# Nanobody design against a response regulator receiver protein

The target was a response regulator receiver protein from Methanomicrobiaceae.

Target sequence: MALILIVDDSQFQRTTISSILKKSGHEVIPAKGGVEGIELAIEKKPDLIILDLLMPEFDGFEVLKELKRKSVDIPVLIASADIQDTSHDLCMELGAADFINKPINHDKLTTAINRILGSRD

Starting nanobody, numbered sequentially along the chain: QVQLQESGGGLVQAGGSLRLSCAVSGITFSKSDLYWYRQAPGKQRELVAIIGSKGATKYADSAKGRFTISRDNTKNTVYLQMDNLKPEDTAVYYCNAFLGPDDYWGQGTQVTVSS

A model of the two together, with the target as the first chain:
Amino acid sequence: MALILIVDDSQFQRTTISSILKKSGHEVIPAKGGVEGIELAIEKKPDLIILDLLMPEFDGFEVLKELKRKSVDIPVLIASADIQDTSHDLCMELGAADFINKPINHDKLTTAINRILGSRD
Amino acid sequence: QVQLQESGGGLVQAGGSLRLSCAVSGITFSKSDLYWYRQAPGKQRELVAIIGSKGATKYADSAKGRFTISRDNTKNTVYLQMDNLKPEDTAVYYCNAFLGPDDYWGQGTQVTVSS
């Protein structure tokens, strides 16, 4: 059981991802955007952050940079509809723990989470 | 004593081109992620382009197809080639070098696009 922060501006995506995570026995904190996500990451210290790249005003690339700038050492799983190889490569260069494509399903999400958290535990 | 020195700004007519340069010293440039931001009067600073330490790039929607970020690790310099410039591109352009958690900013260079 882990505490997982979801940073996504889509209520549908937050609800969908939360449902999958709760069924897997995890606790969930939602954030509607990058600024709130960074604040909650610092305050709540989750075990994992699931981060959308495509958000208005403060996108997921900027969130990755800011988390590192603030020395927040929490693994970040990118979940994005952006299928370009350059976006994947850049996220990994910027320090993401992994990248999964939307649409999210149970198998994709649980496999990625287990890889990230299992390797730490 | 990290220094970022932007150059290449100026006044240009719409449809024209400029190449911005940012020379970086005092950090390991080849391991740094490099960013261009811009800020127009009365607006928030916005991201324009990113180039990672291994060369992966990302562009803001406003820059796609018109701007190209590149880096030269032998000169410790990052570039922004700006083509087909529009009046809405008028802003101060800032170079940023990031070697997390270390975050360094230049003083900015003015780009003014007249119609």

Nothing was measured in the laboratory, and all structures and effects on binding described here were predictions from a model.

1. The first design carried K54->R/D103->Q. In the starting nanobody, K54 in CDR2 lay against the target's E93 and hydrogen-bonded to it through the backbone, while D103 in CDR3 formed a salt bridge with the target's K65 and touched its R69. The design was predicted to bind far more weakly, so the starting sequence remained the current lead. The model found no reliable placement for it. Removing a negative charge beside two basic residues was a plausible cause, but the mutations were not separated.

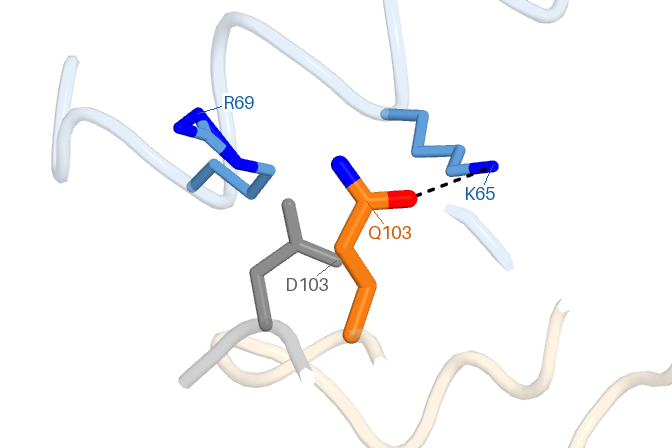
D103->Q near the target's K65 and R69, with the old side chain in gray, the new one in orange and target residues in blue. Only one of the repeated predictions is pictured each time, with dashes for its possible hydrogen bonds; the text follows the consensus of the predictions, so the two can differ.

2. Y35->R/D103->T replaced the CDR1 tyrosine that rested on the target's K65, along with the aspartate that paired with that lysine. This was a much poorer predicted binder, and its position on the target was uncertain. Together the mutations added a positive charge and removed a negative one near K65, which probably made the site inhospitable to a lysine.

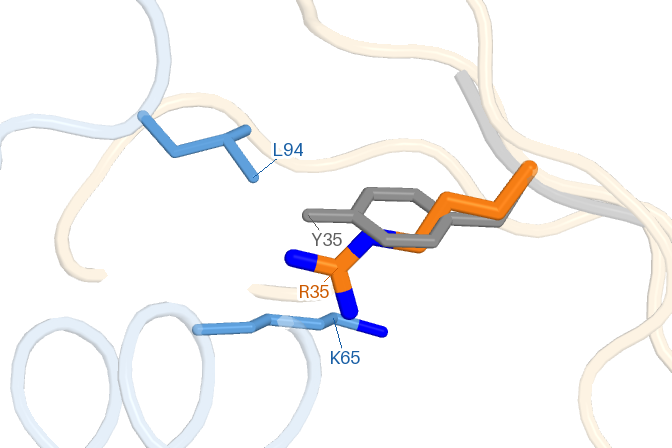
Y35->R near the target's K65 and L94, with the variant overlaid on the earlier design's pose.

3. K58->H changed a CDR2 lysine that lay against the target's F61 and L90 and formed a salt bridge with its D82. The design ranked higher and became the current lead. Histidine kept the contacts with F61 and L90 and exchanged the salt bridge for a hydrogen bond to the target's D59. A compact ring may have suited these hydrophobic neighbors better than a flexible charged chain, while still offering a polar group.

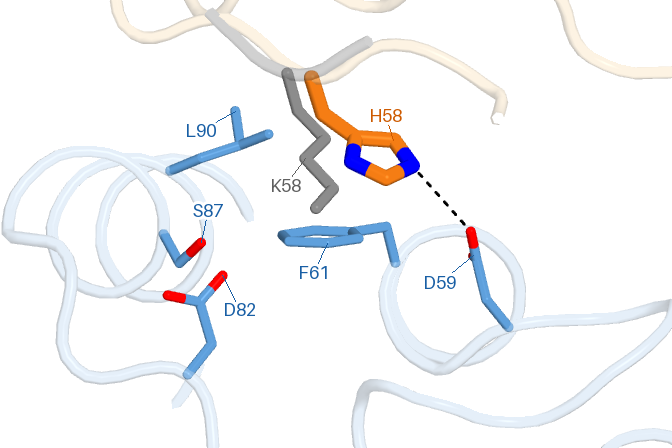
K58->H among the target's D59, F61, D82, S87 and L90.

4. N96->Y altered a CDR3 asparagine that hydrogen-bonded to the target's K65. Predicted binding was far weaker than for the current lead. The tyrosine still hydrogen-bonded to K65 and also pressed against it, and the binder's Y37 gained a hydrogen bond to the target's E62. However, the binder's D103 lost its salt bridge with K65, and its D33 left the target's L94. The larger ring seemed to have disturbed the arrangement around the lysine.

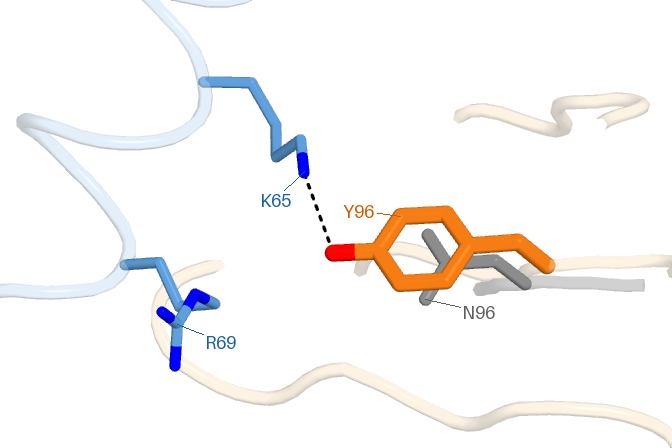
N96->Y beside the target's K65 and R69.

5. P101->I replaced the CDR3 proline resting on the target's R69. The design ranked about level with the current lead and was not kept. Isoleucine only grazed the target's K68, R69 and S71, and the binder's D33 lost contact with the target's L94. Close contact at position 101 apparently contributed little.

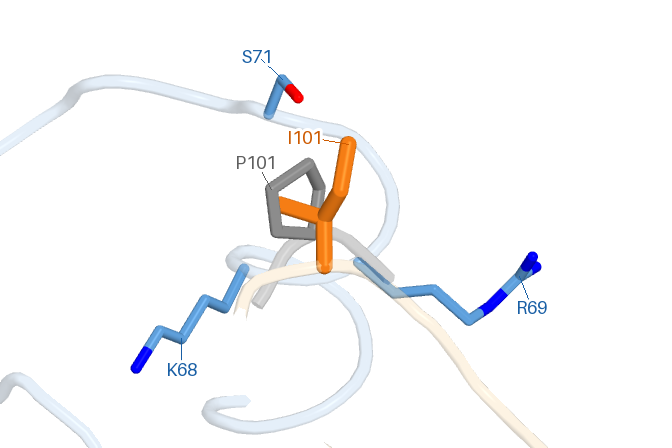
P101->I near the target's K68, R69 and S71.

6. Y35->M/G52->R changed the tyrosine on the target's K65 and a CDR2 glycine that made only faint contact with the target's L90 and E93. The result was a far poorer predicted binder, for which no dependable complex emerged. Losing the aromatic ring could have been responsible, as could inserting a long side chain where there had been none.

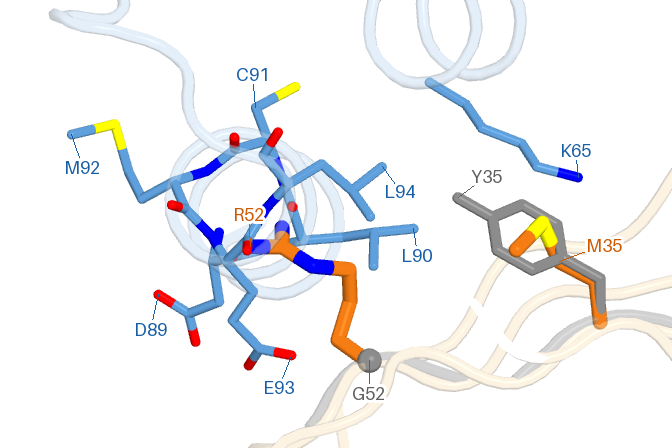
G52->R and Y35->M, overlaid on the earlier design's pose, with the target's K65 and residues D89 through L94.

7. Y35->E put an acidic residue in place of the tyrosine lying against the target's K65. It ranked far below the current lead. The model could not settle on a binding mode, even though glutamate might in principle have paired with lysine. This suggested that position 35 supplied a flat surface for the lysine's hydrocarbon chain, which an opposite charge could not replace.

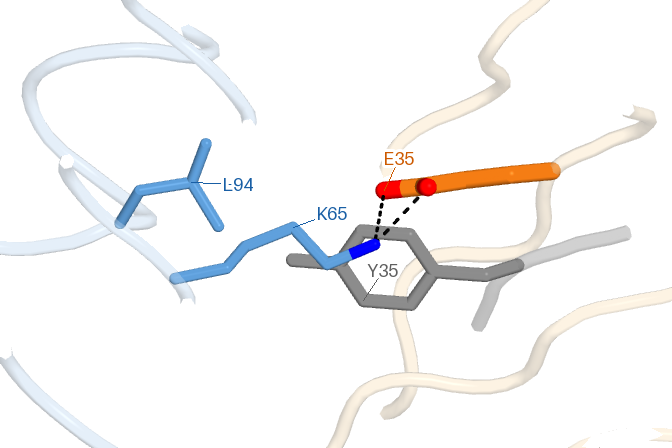
Y35->E near the target's K65 and L94.

8. F98->Y added a hydroxyl to the CDR3 phenylalanine that lay across the target's K65, K68 and R69. This design was predicted to bind much more weakly. Tyrosine touched the same residues, so the contacts did not explain the loss. One possibility was that the hydroxyl was shielded from water without finding a hydrogen-bond partner.

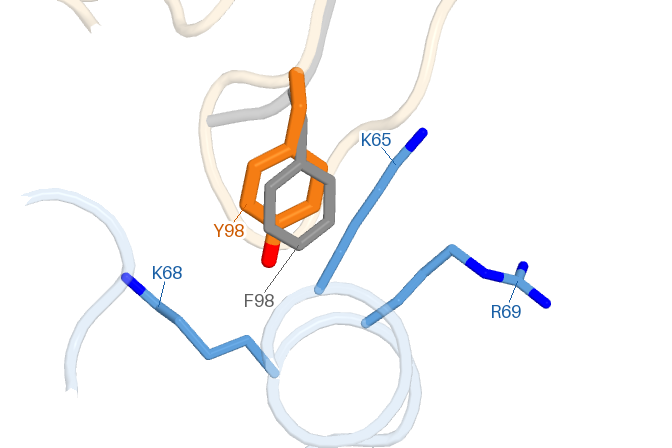
F98->Y against the target's K65, K68 and R69.

9. Y35->R/P101->E changed the binder residues resting on the target's K65 and R69, respectively. The design ranked much lower and could not be docked with any certainty. As in design 2, an arginine had replaced the ring beside a positively charged lysine. Any attraction between the new glutamate and R69 was evidently insufficient to rescue the design, although neither mutation was tried alone.

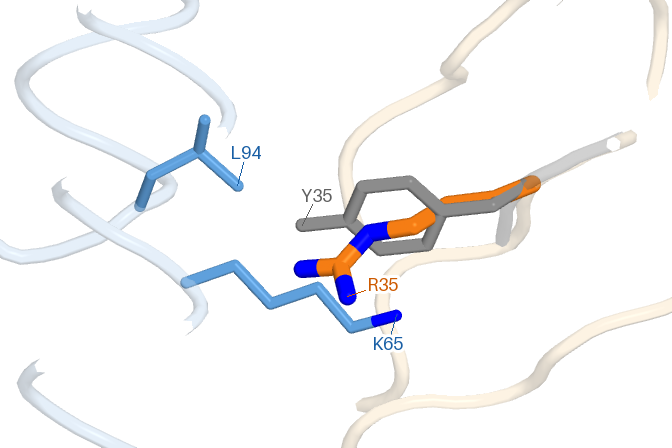
Y35->R with the target's K65 and L94, shown by superposing the variant on the earlier design's pose.

10. F98->W enlarged the ring that contacted the target's K65, K68 and R69. It was a poorer predicted binder than the current lead. Tryptophan kept K65 and K68 but lost R69. The binder's Y37 moved its hydrogen bond from the target's K65 to E62, and its H58 gained hydrogen bonds to the target's D82 and S87. The binder's D33 and L47 lost their contacts with the target's L94 and E62, respectively. Such scattered changes suggested that the bulkier ring had shifted the whole nanobody.

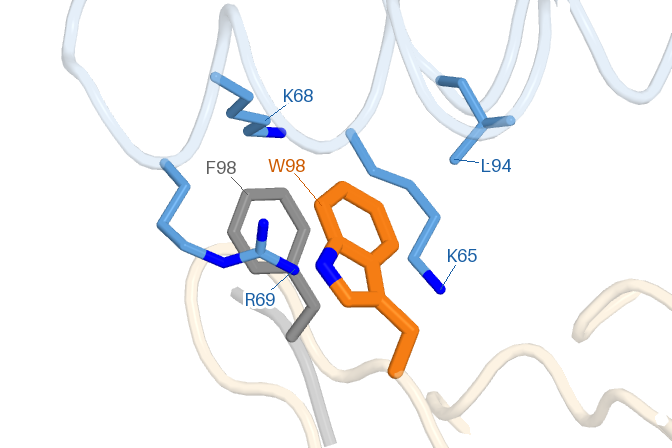
F98->W with the target's K65, K68, R69 and L94.

11. Y35->Q exchanged the tyrosine on the target's K65 for a neutral amide. Binding was predicted to be far weaker, and the model gave no trustworthy arrangement of the two proteins. Since glutamine fared as badly as glutamate, the trouble in design 7 was probably the missing ring more than the added charge.

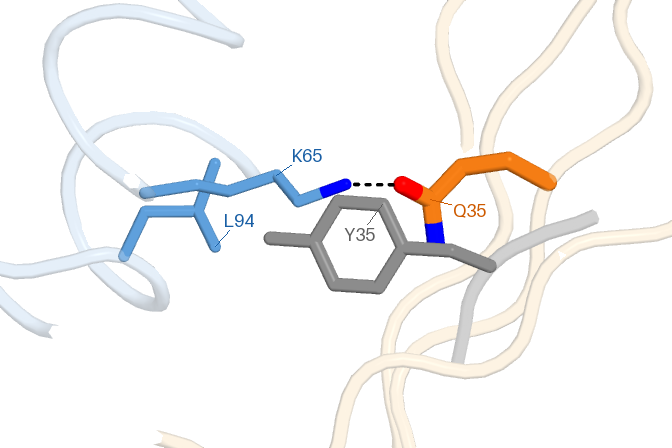
Y35->Q beside the target's K65 and L94.

12. A56->K lengthened a CDR2 alanine that touched the target's D89 and L90. Predicted binding was essentially unchanged, and the current lead stayed in place. Lysine formed a salt bridge with D89 but no longer lay against L90. The new charge pair may simply have offset the lost hydrophobic contact, since exposed salt bridges must compete with water and often yield little.

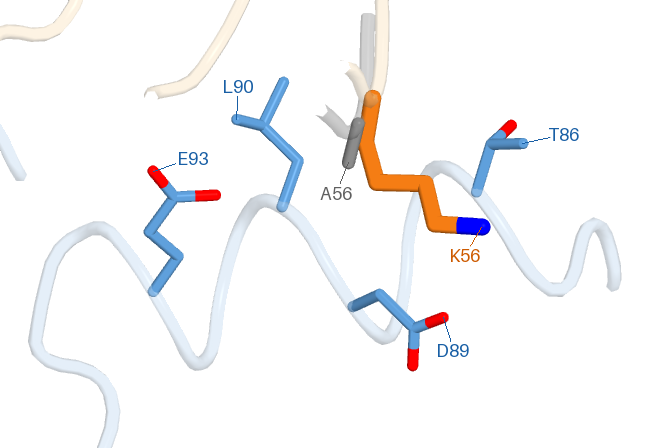
A56->K near the target's T86, D89, L90 and E93.

13. D33->I/S53->G changed a CDR1 aspartate lying against the target's L94 and a CDR2 serine with a backbone hydrogen bond to the target's E93. The design was predicted to bind more tightly and took over as the current lead, with both mutations carried forward. Isoleucine contacted E93 as well as L94, and glycine preserved the backbone bond. The binder's F98 also reached L94, while its K54 lost its hydrogen bond and close contact with E93. A hydrophobic side chain plausibly suited a leucine and a nearby glutamate better than an acid did, but glycine's flexibility could also have helped, so neither mutation could be credited alone.

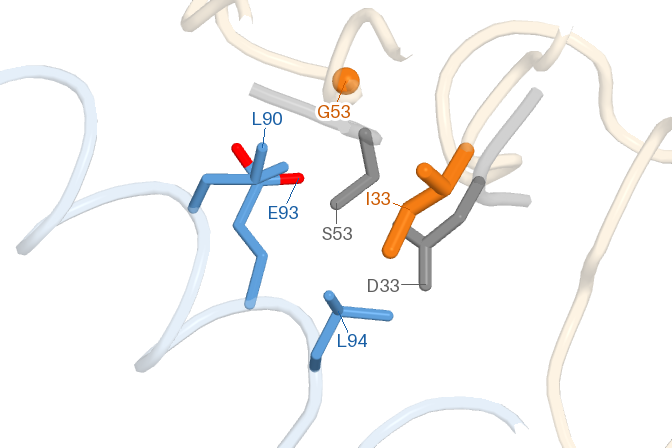
D33->I and S53->G with the target's L90, E93 and L94.

14. G52->Y placed an aromatic side chain on the glycine that just brushed the target's L90 and E93. The design ranked far lower than the current lead, and its modelled placement was unreliable. Glycine's sparse contacts need not have meant spare room. The loop may have passed too close to the target's helix to admit a ring, or may have needed a backbone shape that glycine adopts most easily.

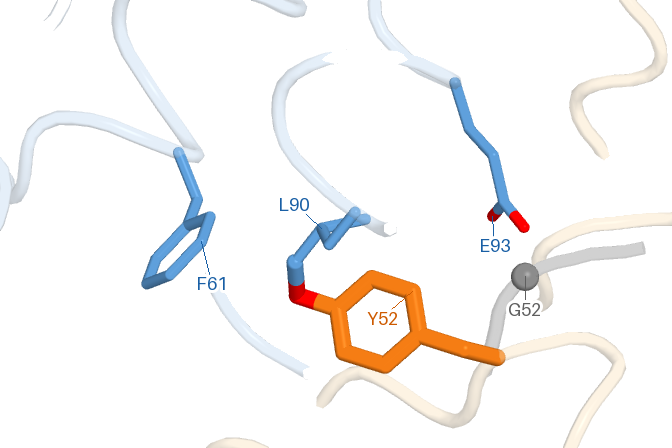
G52->Y near the target's F61, L90 and E93.

15. G52->L put an aliphatic side chain at the same position, next to the target's L90 and E93. It was a much poorer predicted binder. Leucine did make close contact with both residues, and the binder's H58 touched L90. However, the binder's G53 lost its backbone bond to E93, its A56 left L90, and its H58 lost the hydrogen bond to the target's D59. The side chain appeared to have pushed CDR2 out of position, a reading consistent with the arginine and tyrosine designs at this site.

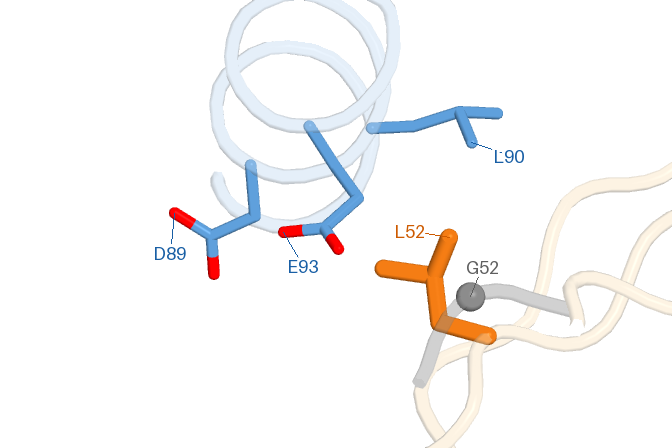
G52->L against the target's D89, L90 and E93.

16. D103->W replaced the aspartate that formed a salt bridge with the target's K65 and touched its R69. The model predicted much weaker binding. Tryptophan spread across the target's F58, K65, E66 and R69, and the binder's H58, Y59 and K64 made new contacts with the target's Q84. The salt bridge was gone, as were the contacts of the binder's A56, H58 and F98 with the target's L90, D59 and R69, respectively. The extra surface apparently did not compensate for the lost charge pair and the displaced neighbors.

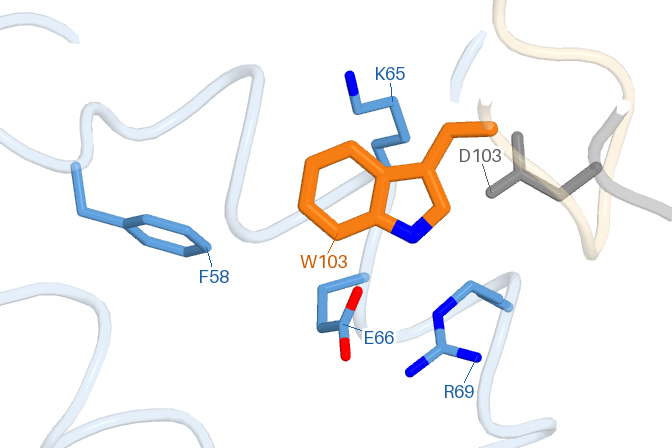
D103->W among the target's F58, K65, E66 and R69.

17. Y35->F removed the hydroxyl from the tyrosine resting on the target's K65. This was a better predicted binder, and it became the current lead. Phenylalanine lay against K65 just as tyrosine had, so the contacts alone did not account for the gain. Every design without an aromatic residue here had ranked far lower, which suggested that the ring was the useful part. The hydroxyl may only have added a cost on leaving water.

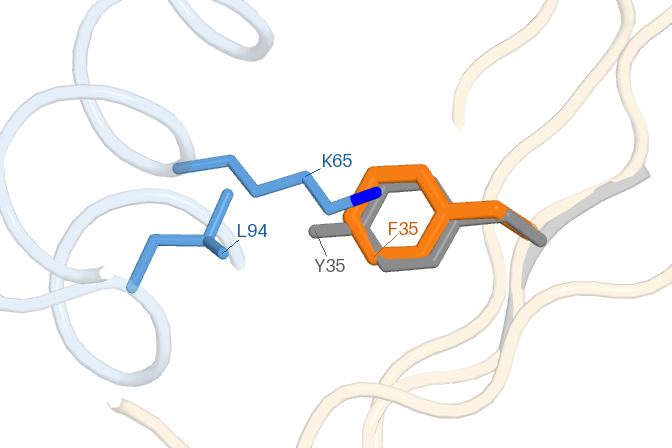
Y35->F next to the target's K65 and L94.

18. F98->W/D103->N changed two CDR3 residues. The phenylalanine had contacted the target's K65, K68, R69 and L94, and the aspartate had paired with K65 and touched R69. The design ranked below the current lead. Asparagine made a hydrogen bond to K65 in place of the salt bridge, and binder positions 98, 101 and 103 all lost R69. The binder's Y37 replaced its L47 against the target's E62, its Q44 reached the target's E57, and its H58 lost the bond to the target's D59. Tryptophan alone had already lowered the ranking in design 10, so the cost of the asparagine remained unclear.

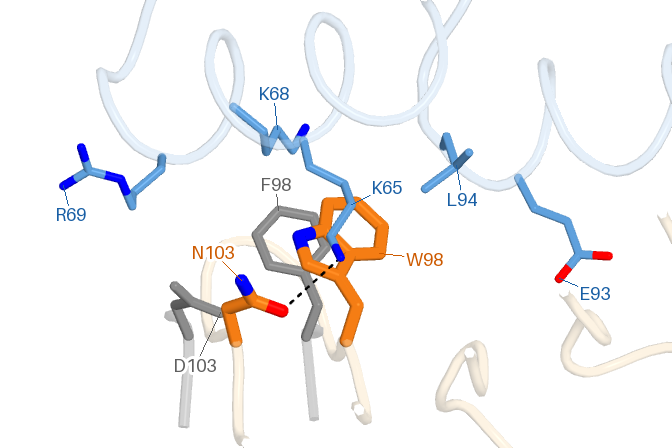
F98->W and D103->N with the target's K65, K68, R69, E93 and L94.

19. K54->L replaced a CDR2 lysine that by then had only slight contact with the target's E93. The design was predicted to bind about as tightly as the current lead and was not adopted. Leucine made equally little contact, suggesting that this side chain mostly faced solvent.

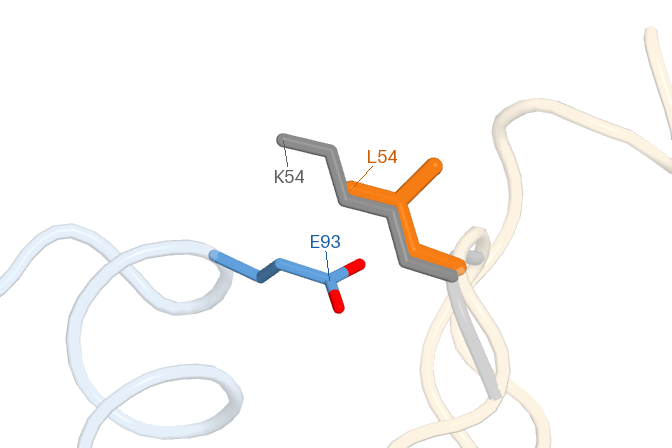
K54->L near the target's E93.

The best design overall was design 17, which combined D33->I/Y35->F/S53->G/K58->H. It ranked far above the starting nanobody, and the model was confident in its predicted interface.

Final sequence: QVQLQESGGGLVQAGGSLRLSCAVSGITFSKSILFWYRQAPGKQRELVAIIGGKGATHYADSAKGRFTISRDNTKNTVYLQMDNLKPEDTAVYYCNAFLGPDDYWGQGTQVTVSS

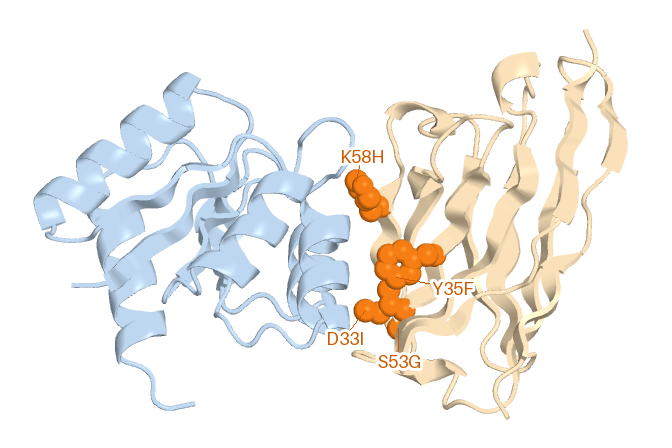
The whole final complex, with the target in pale blue, the binder in pale orange and the side chains that differ from the start as orange spheres.

The predictions favored a binder that closely surrounded the target's K65. They preferred phenylalanine at binder positions 35 and 98, a small hydrogen-bonding residue at 96 and an aspartate at 103 for the salt bridge. The binder's framework Y37 also hydrogen-bonded to this lysine, and its L47 lay against the target's E62, although neither was varied.

On the neighboring surface formed by the target's F61, L90, E93 and L94, the predictions favored hydrophobic contact and a closely fitting CDR2. In the binder, this meant glycine at 52, isoleucine at 33 together with glycine at 53, and histidine at 58 to touch the target's F61 and hydrogen-bond to its D59. The binder's unvaried I50 covered F61 and L90. Binder positions 54, 56 and 101 each tolerated a substitution without a predicted gain.

The predictions argued against non-aromatic residues at binder position 35, added side chains at 52, bulky rings at 96 or 103, and tyrosine or tryptophan at 98. They favored preserving the fit around the target's K65 and along its L90 to L94 helix over enlarging side chains to reach new contacts.